Mutations in a minibinder against TsaE

The target was the tRNA threonylcarbamoyladenosine biosynthesis protein TsaE, from a Gammaproteobacteria bacterium.

Target sequence: MTRVIVTSSENETISAGEELAREIKEIKSDRSIVIFLEGELGAGKTTFTKGILKGFNYEELVKSPTYNLVEIHETKSHKVFHFDLYRISEPIELEEIGIDEYLKELKSVSIFEWPKNGESILPSPDFHVQISYKDTEQNNKRELLIS

Starting binder sequence: MTEEEKEEELRKFKYFALIDAVRIYLELKDLGANKDEKVMKVFRKNMRKIQKAKSLEKAKEAHEKLKKLLEEAKARQ

Predicted structure:
Amino acid sequence: MTRVIVTSSENETISAGEELAREIKEIKSDRSIVIFLEGELGAGKTTFTKGILKGFNYEELVKSPTYNLVEIHETKSHKVFHFDLYRISEPIELEEIGIDEYLKELKSVSIFEWPKNGESILPSPDFHVQISYKDTEQNNKRELLIS
Amino acid sequence: MTEEEKEEELRKFKYFALIDAVRIYLELKDLGANKDEKVMKVFRKNMRKIQKAKSLEKAKEAHEKLKKLLEEAKARQ
Repeated sequence: MTRVIVTSSENETISAGEELAREIKEIKSDRSIVIFLEGELGAGKTTFTKGILKGFNYEELVKSPTYNLVEIHETKSHKVFHFDLYRISEPIELEEIGIDEYLKELKSVSIFEWPKNGESILPSPDFHVQISYKDTEQNNKRELLIS
Repeated sequence: MTEEEKEEELRKFKYFALIDAVRIYLELKDLGANKDEKVMKVFRKNMRKIQKAKSLEKAKEAHEKLKKLLEEAKARQ
């Protein structure tokens, strides 16, 4: 089911991520949960990811993995793999870096930024989050489409 | 060391080594070396060895070969 959330601050975007983490904790499957996270540069993808990790009680700094391709965050309940595929030129490169090993990890969440760059290799997501600027007088609003 | 402790140490090293292999791949790509099939054959072989390693020694050996592969690629620039 697709839902729309409008946020008016960074904290509200973080709270939206926390809510998704709560939904993930309620899933009774042991398999990897796949999240596609799309949005323009600066739209709030890293902020939303901070929210997800906060919902898993992750206490350390969260930074974008754009230059490192992947960051791993270990929490008590889930292993979170945060990928930014911006630097991937061909989907086959995901096989070169062993993406299947991450997707086989039980009790894990794989978050893919720029998922279109891996489209032919990546599985269908469990959640697709699209973050955009909301055209209003206040430039701090975002629209989150979660399906 | 118990078998459970050996398995956990191996698992932790495998995660580290796979992440470092991603860094190595990106550096090879920056050098254009990811287009060289001889380089990528060595890379894939050692990635598989890390993934399938049953001992810390074998996992470390494969990871060292990946690091050497990158050093050799850099030296050819």

All structures and binding effects described here were predicted by computation, and none was measured.

Trial 1. Y15→F + R44→I underperformed in silico against the parent sequence, meaning the best design so far, here the starting binder. Binder Y15, on helix 1, had hydrogen-bonded to target K79 and E105, while binder R44, on helix 2, had formed a salt bridge with target E96. Neither new side chain could make such polar contacts. The variant could not be placed reliably on the target, so the two effects remained unresolved, and both mutations were dropped.

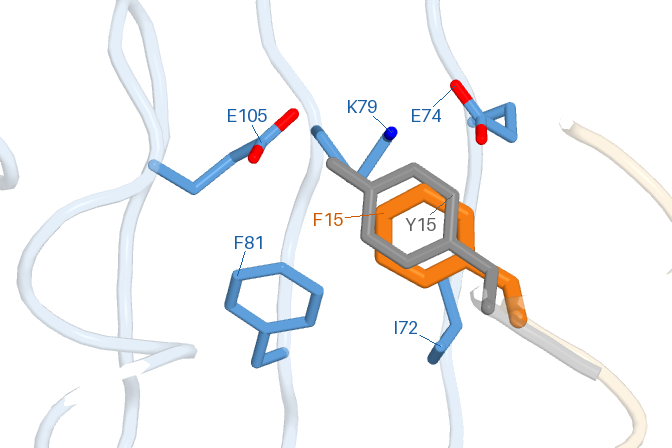
Y15→F is shown near target I72, E74, K79, F81 and E105, with the old side chain gray, the new one orange and target residues blue. Only one of the repeated predictions is pictured each time, with dashes for its possible hydrogen bonds; the text counts only contacts that most of the models share.

Trial 2. With I19→V + K29→L, predicted binding was weaker. On helix 1, I19 had rested against V70 and I72 in a target strand. Binder K29 had hydrogen-bonded to target S89 and the backbone of R87, and formed a salt bridge with target E93. Valine shortened the first side chain, and leucine removed the charge of the second. Either could have mattered, as no dependable complex emerged. The parent sequence was kept.

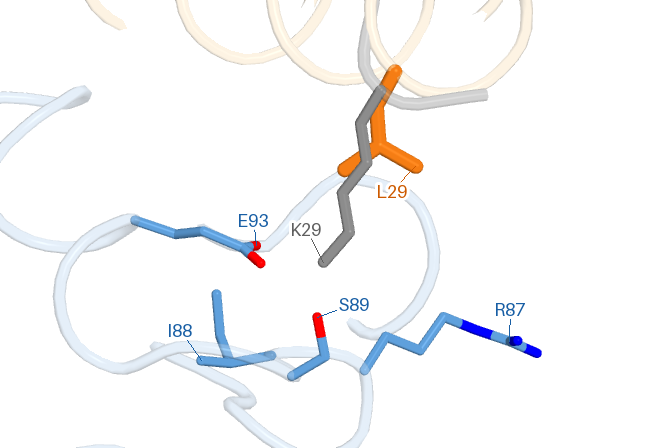
K29→L is shown with target R87, I88, S89 and E93.

Trial 3. R44→P left predicted binding about the same. Proline still touched target E96, but the salt bridge was gone. Elsewhere, gains such as a salt bridge from binder K35 to target E90 came with losses such as the hydrogen bond from binder Y25 to target E93. The arginine therefore seemed dispensable here, even when replaced by a residue that tends to disturb helices. The mutation was not carried forward.

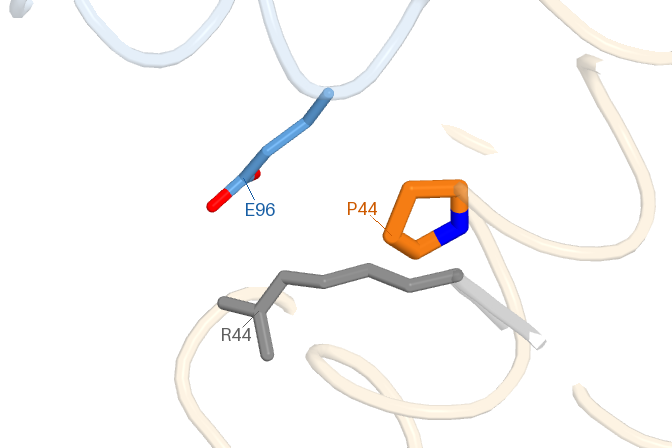
R44→P is shown beside target E96.

Trial 4. The predicted effect of R11→Q + K29→E was strongly negative. Glutamine removed a positive charge on helix 1 that had sat close to target K79, which might have eased repulsion. Glutamate, however, put a negative charge where binder K29 had paired with target E93. That reversal was the likelier cause, although the mutations came together and the binder's placement was uncertain. Neither was retained.

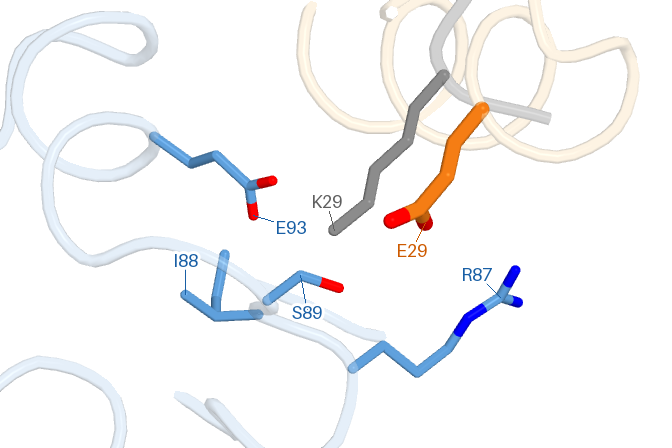
K29→E appears alongside target R87, I88, S89 and E93.

Trial 5. Y25→L performed about as well as the parent sequence in silico. From helix 1, the tyrosine had lain against target E93, E96 and I97 and hydrogen-bonded to E93, whereas leucine only grazed these residues. New contacts elsewhere, including binder L18 against target Y102 and binder Y15 against target E74, may have compensated. The parent sequence kept its tyrosine.

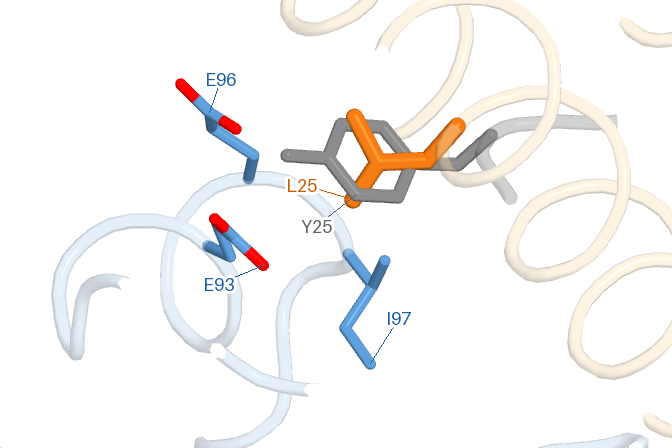
Y25→L is shown with target E93, E96 and I97.

Trial 6. K29→Q made predicted binding much weaker, and no trustworthy arrangement of the two proteins was found. Glutamine could in principle donate hydrogen bonds, but it was shorter than lysine and had no charge to offer target E93. As a single mutation, it suggested that the lysine's links to that glutamate and to the target loop at R87 and S89 anchored the interface. The lysine stayed.

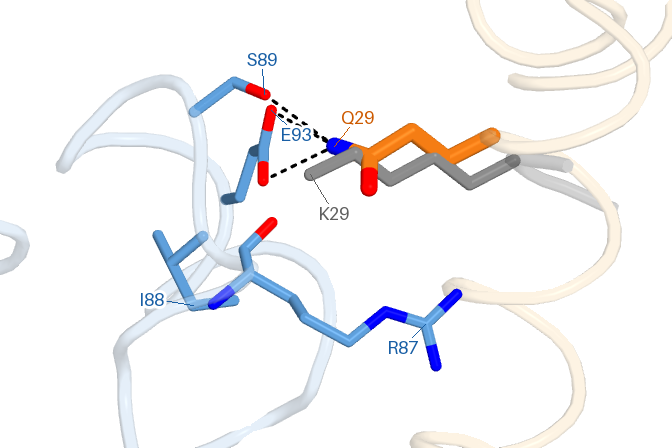
K29→Q is drawn among target R87, I88, S89 and E93.

Trial 7. The predicted effect of M40→N was roughly neutral. Asparagine, on helix 2, leaned on target E96 as methionine had, suggesting that this contact did not need a hydrophobic side chain. Binder F43 and R44 also settled against E96, and binder R48 gained a salt bridge with target D100, without any clear benefit. The parent sequence was unchanged.

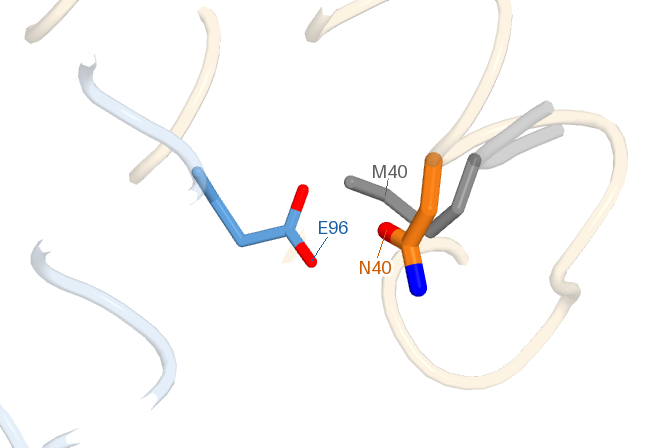
M40→N is shown next to target E96.

Trial 8. Y15→N outperformed the parent sequence in silico by a wide margin. Tyrosine had hydrogen-bonded to target K79 and E105; asparagine kept a bond to K79, made one to E74 and lay against I72, all in target strands. On binder helix 2, R48 and K52 gained salt bridges with target D100 and E101, respectively, and Q51 hydrogen-bonded to the backbone of target G98. The shorter polar side chain may have let both helices seat better. This variant became the parent sequence.

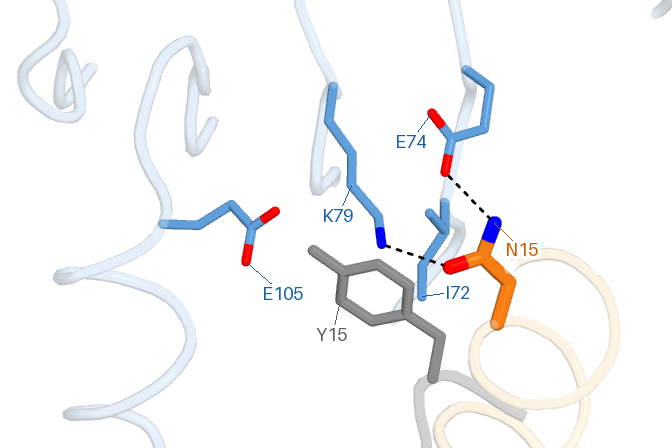
Y15→N is shown with target I72, E74, K79 and E105.

Trial 9. Predicted binding was much weaker with I19→Y. Isoleucine had packed against target I72, whereas tyrosine contacted and hydrogen-bonded to N68 in a target loop, which binder L26 now also touched. The new polar contact apparently could not replace a compact hydrophobic fit against the strand. The mutation was discarded.

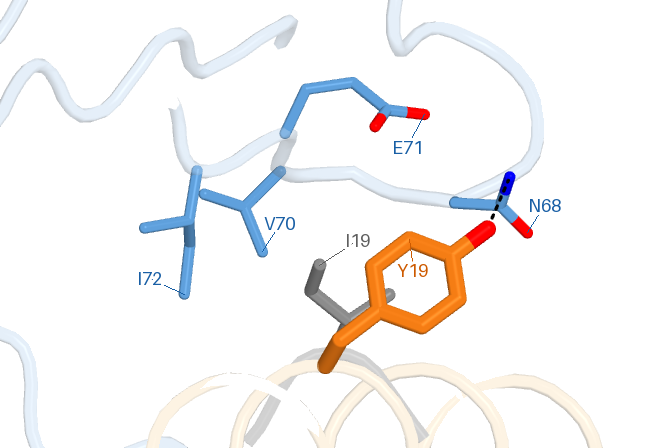
I19→Y appears with target N68, V70, E71 and I72.

Trial 10. R11→H had a negative predicted effect. In this parent sequence, the arginine lay against target E74, which histidine scarcely reached. A long, positive side chain probably suited that acidic neighbor better than a shorter, mostly neutral ring did. Binder R11 was retained.

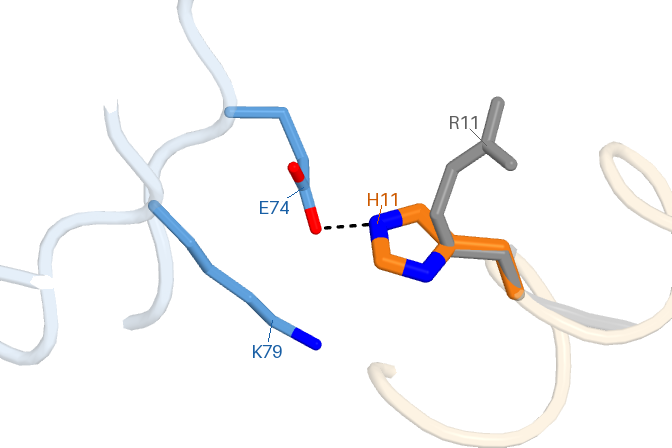
R11→H is shown near target E74 and K79.

Trial 11. Y25→I + K52→R underperformed badly in silico. Isoleucine lost the tyrosine's contacts with target E93 and only brushed E96 and I97, while arginine preserved the salt bridge with target E101. Packing also shifted along helix 1: binder L18 gained contacts with target F81 and Y102, but binder I19, V22 and L26 lost theirs with target I72, V70 and R87, respectively. The contacts pointed toward position 25, although this trial alone could not establish that. The pair was set aside.

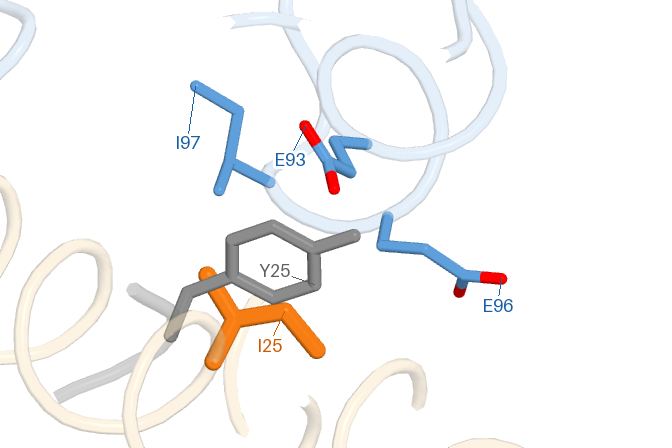
Y25→I is drawn against target E93, E96 and I97.

Trial 12. Y25→F + K52→R gave stronger predicted binding. Phenylalanine kept the ring against target E93, E96 and I97 without the hydrogen bond, and arginine again paired with target E101. Binder F43 and Q51 gained contacts with target I97, and binder R48 with E101. Since the previous variant also carried K52→R, phenylalanine was clearly favored over isoleucine, plausibly because it covered more of this helical surface. The gain over the parent sequence could not be assigned to either mutation alone, and both were carried forward.

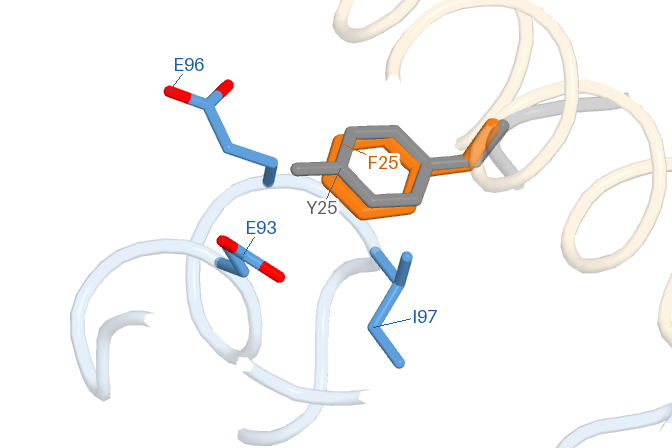
Y25→F is shown beside target E93, E96 and I97.

Trial 13. For F25→K + R48→L, the predicted effect was strongly negative. Lysine replaced the ring that had covered target E93, E96 and I97, and leucine removed the charge that had paired with target D100. With the modelled complex too uncertain to interpret, either loss could have been responsible. The parent sequence stood.

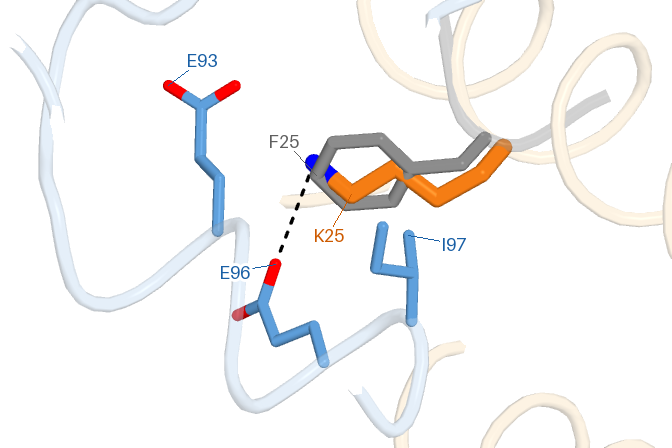
F25→K appears with target E93, E96 and I97.

Trial 14. F25→G + F43→D left predicted binding far weaker, with no credible bound position. Both binder rings, one from each helix, had touched target I97. Glycine removed a side chain and may have loosened helix 1, while aspartate brought a negative charge toward a hydrophobic residue with acidic neighbors. Their separate costs were unknown, and neither was kept.

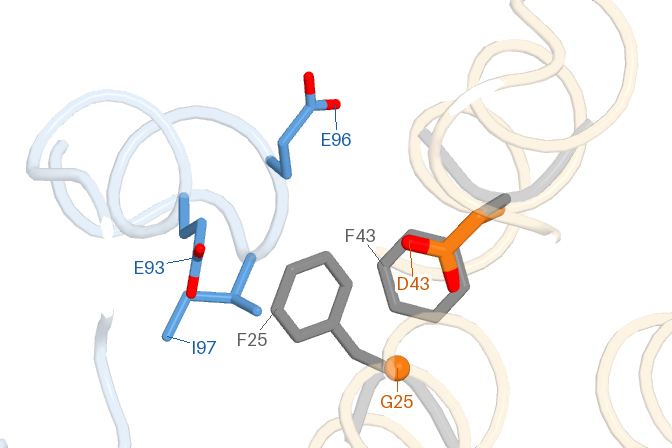
F25→G + F43→D is shown laid onto the earlier design's pose, with target E93, E96 and I97.

Trial 15. L26→D + R44→N greatly underperformed the parent sequence in silico. Binder L26, on helix 1, had nestled against target L69 and R87, and binder R44 had formed a salt bridge with target E96. The variant yielded no reliable contacts to inspect. Because proline had earlier been tolerated at position 44, losing the hydrophobic leucine seemed the more probable cause, though it was not tested alone. Both mutations were dropped.

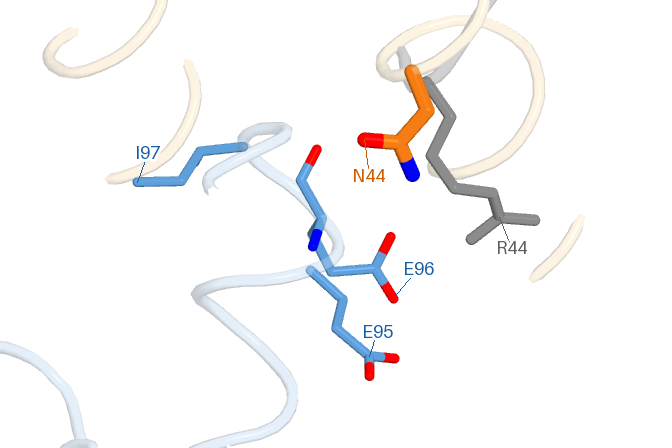
R44→N is shown with target E95, E96 and I97, with the variant overlaid on the earlier design's pose.

Trial 16. K29→L, this time alone, weakened predicted binding. Leucine made only glancing contact with target E93, and the salt bridge disappeared along with the hydrogen bonds to target R87 and S89. Binder V22 also lost contact with target I97, as did binder R48 with target E101. This again suggested that the site needed lysine's charged tip, and the parent sequence kept it.

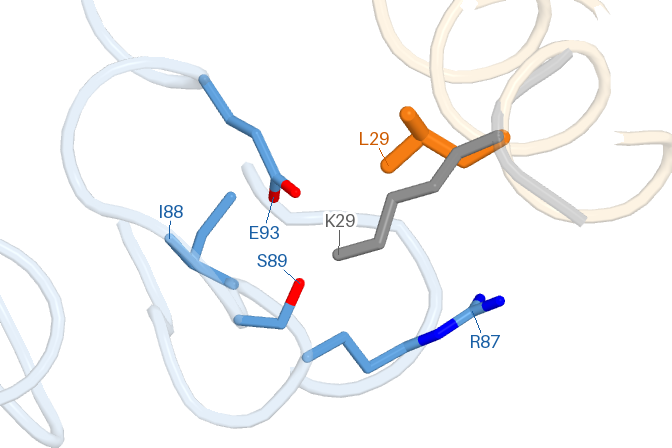
K29→L is drawn beside target R87, I88, S89 and E93.

Trial 17. With V22→S, predicted binding was much stronger. Valine, on helix 1, had touched target L69, V70 and I97, while serine touched only L69. Nearby, binder I19 gained contact with target E71, and binder L26 with target Y67. A smaller residue may have let its neighbors fit more closely, but the contacts did not readily explain so large a gain. The mutation was kept.

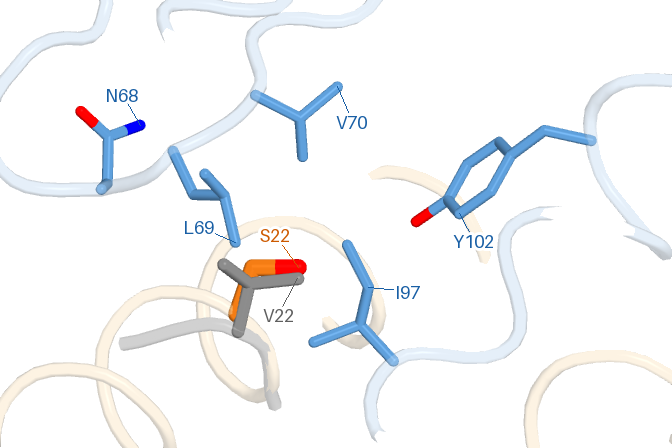
V22→S is shown with target N68, L69, V70, I97 and Y102.

The best design overall came from trial 17 and carried Y15→N + V22→S + Y25→F + K52→R. It far outperformed the starting binder in silico, and its interface was predicted with confidence.

Final binder sequence: MTEEEKEEELRKFKNFALIDASRIFLELKDLGANKDEKVMKVFRKNMRKIQRAKSLEKAKEAHEKLKKLLEEAKARQ

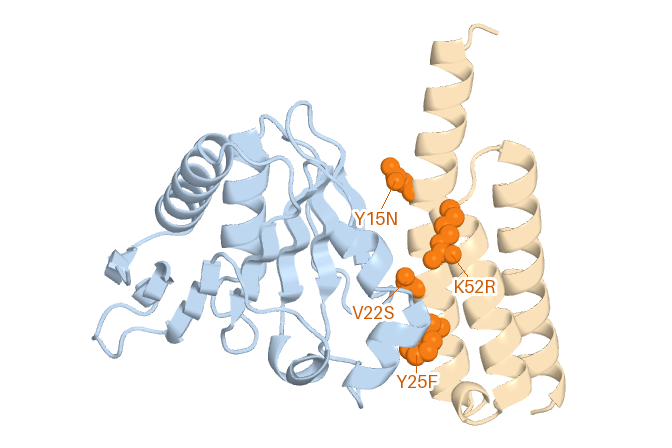
The whole final complex is shown with the target pale blue, the binder pale orange and the side chains that differ from the start as orange spheres.

On binder helix 1, the predictions favored lysine at position 29, linking target E93 to the loop at R87 and S89. Facing the target strands, they favored arginine over histidine at 11, a short hydrogen-bonding asparagine at 15 and hydrophobic isoleucine at 19. Small serine was preferred to valine at 22. Phenylalanine at 25 covered target E93, E96 and I97 in the best design, although leucine had been tolerated in the starting binder. Hydrophobic side chains at binder positions 26 and 43 also appeared useful, on the evidence of paired mutations only.

On helix 2, the favored design set arginines at 44, 48 and 52 against target E96, D100 and E101, though none was shown to be essential, and positions 40 and 44 each tolerated a substitution. The predictions argued against replacing binder K29, placing bulky tyrosine at 19 or using isoleucine at 25. More tentatively, they also disfavored putting charges in place of the binder's hydrophobic side chains around target L69 and I97.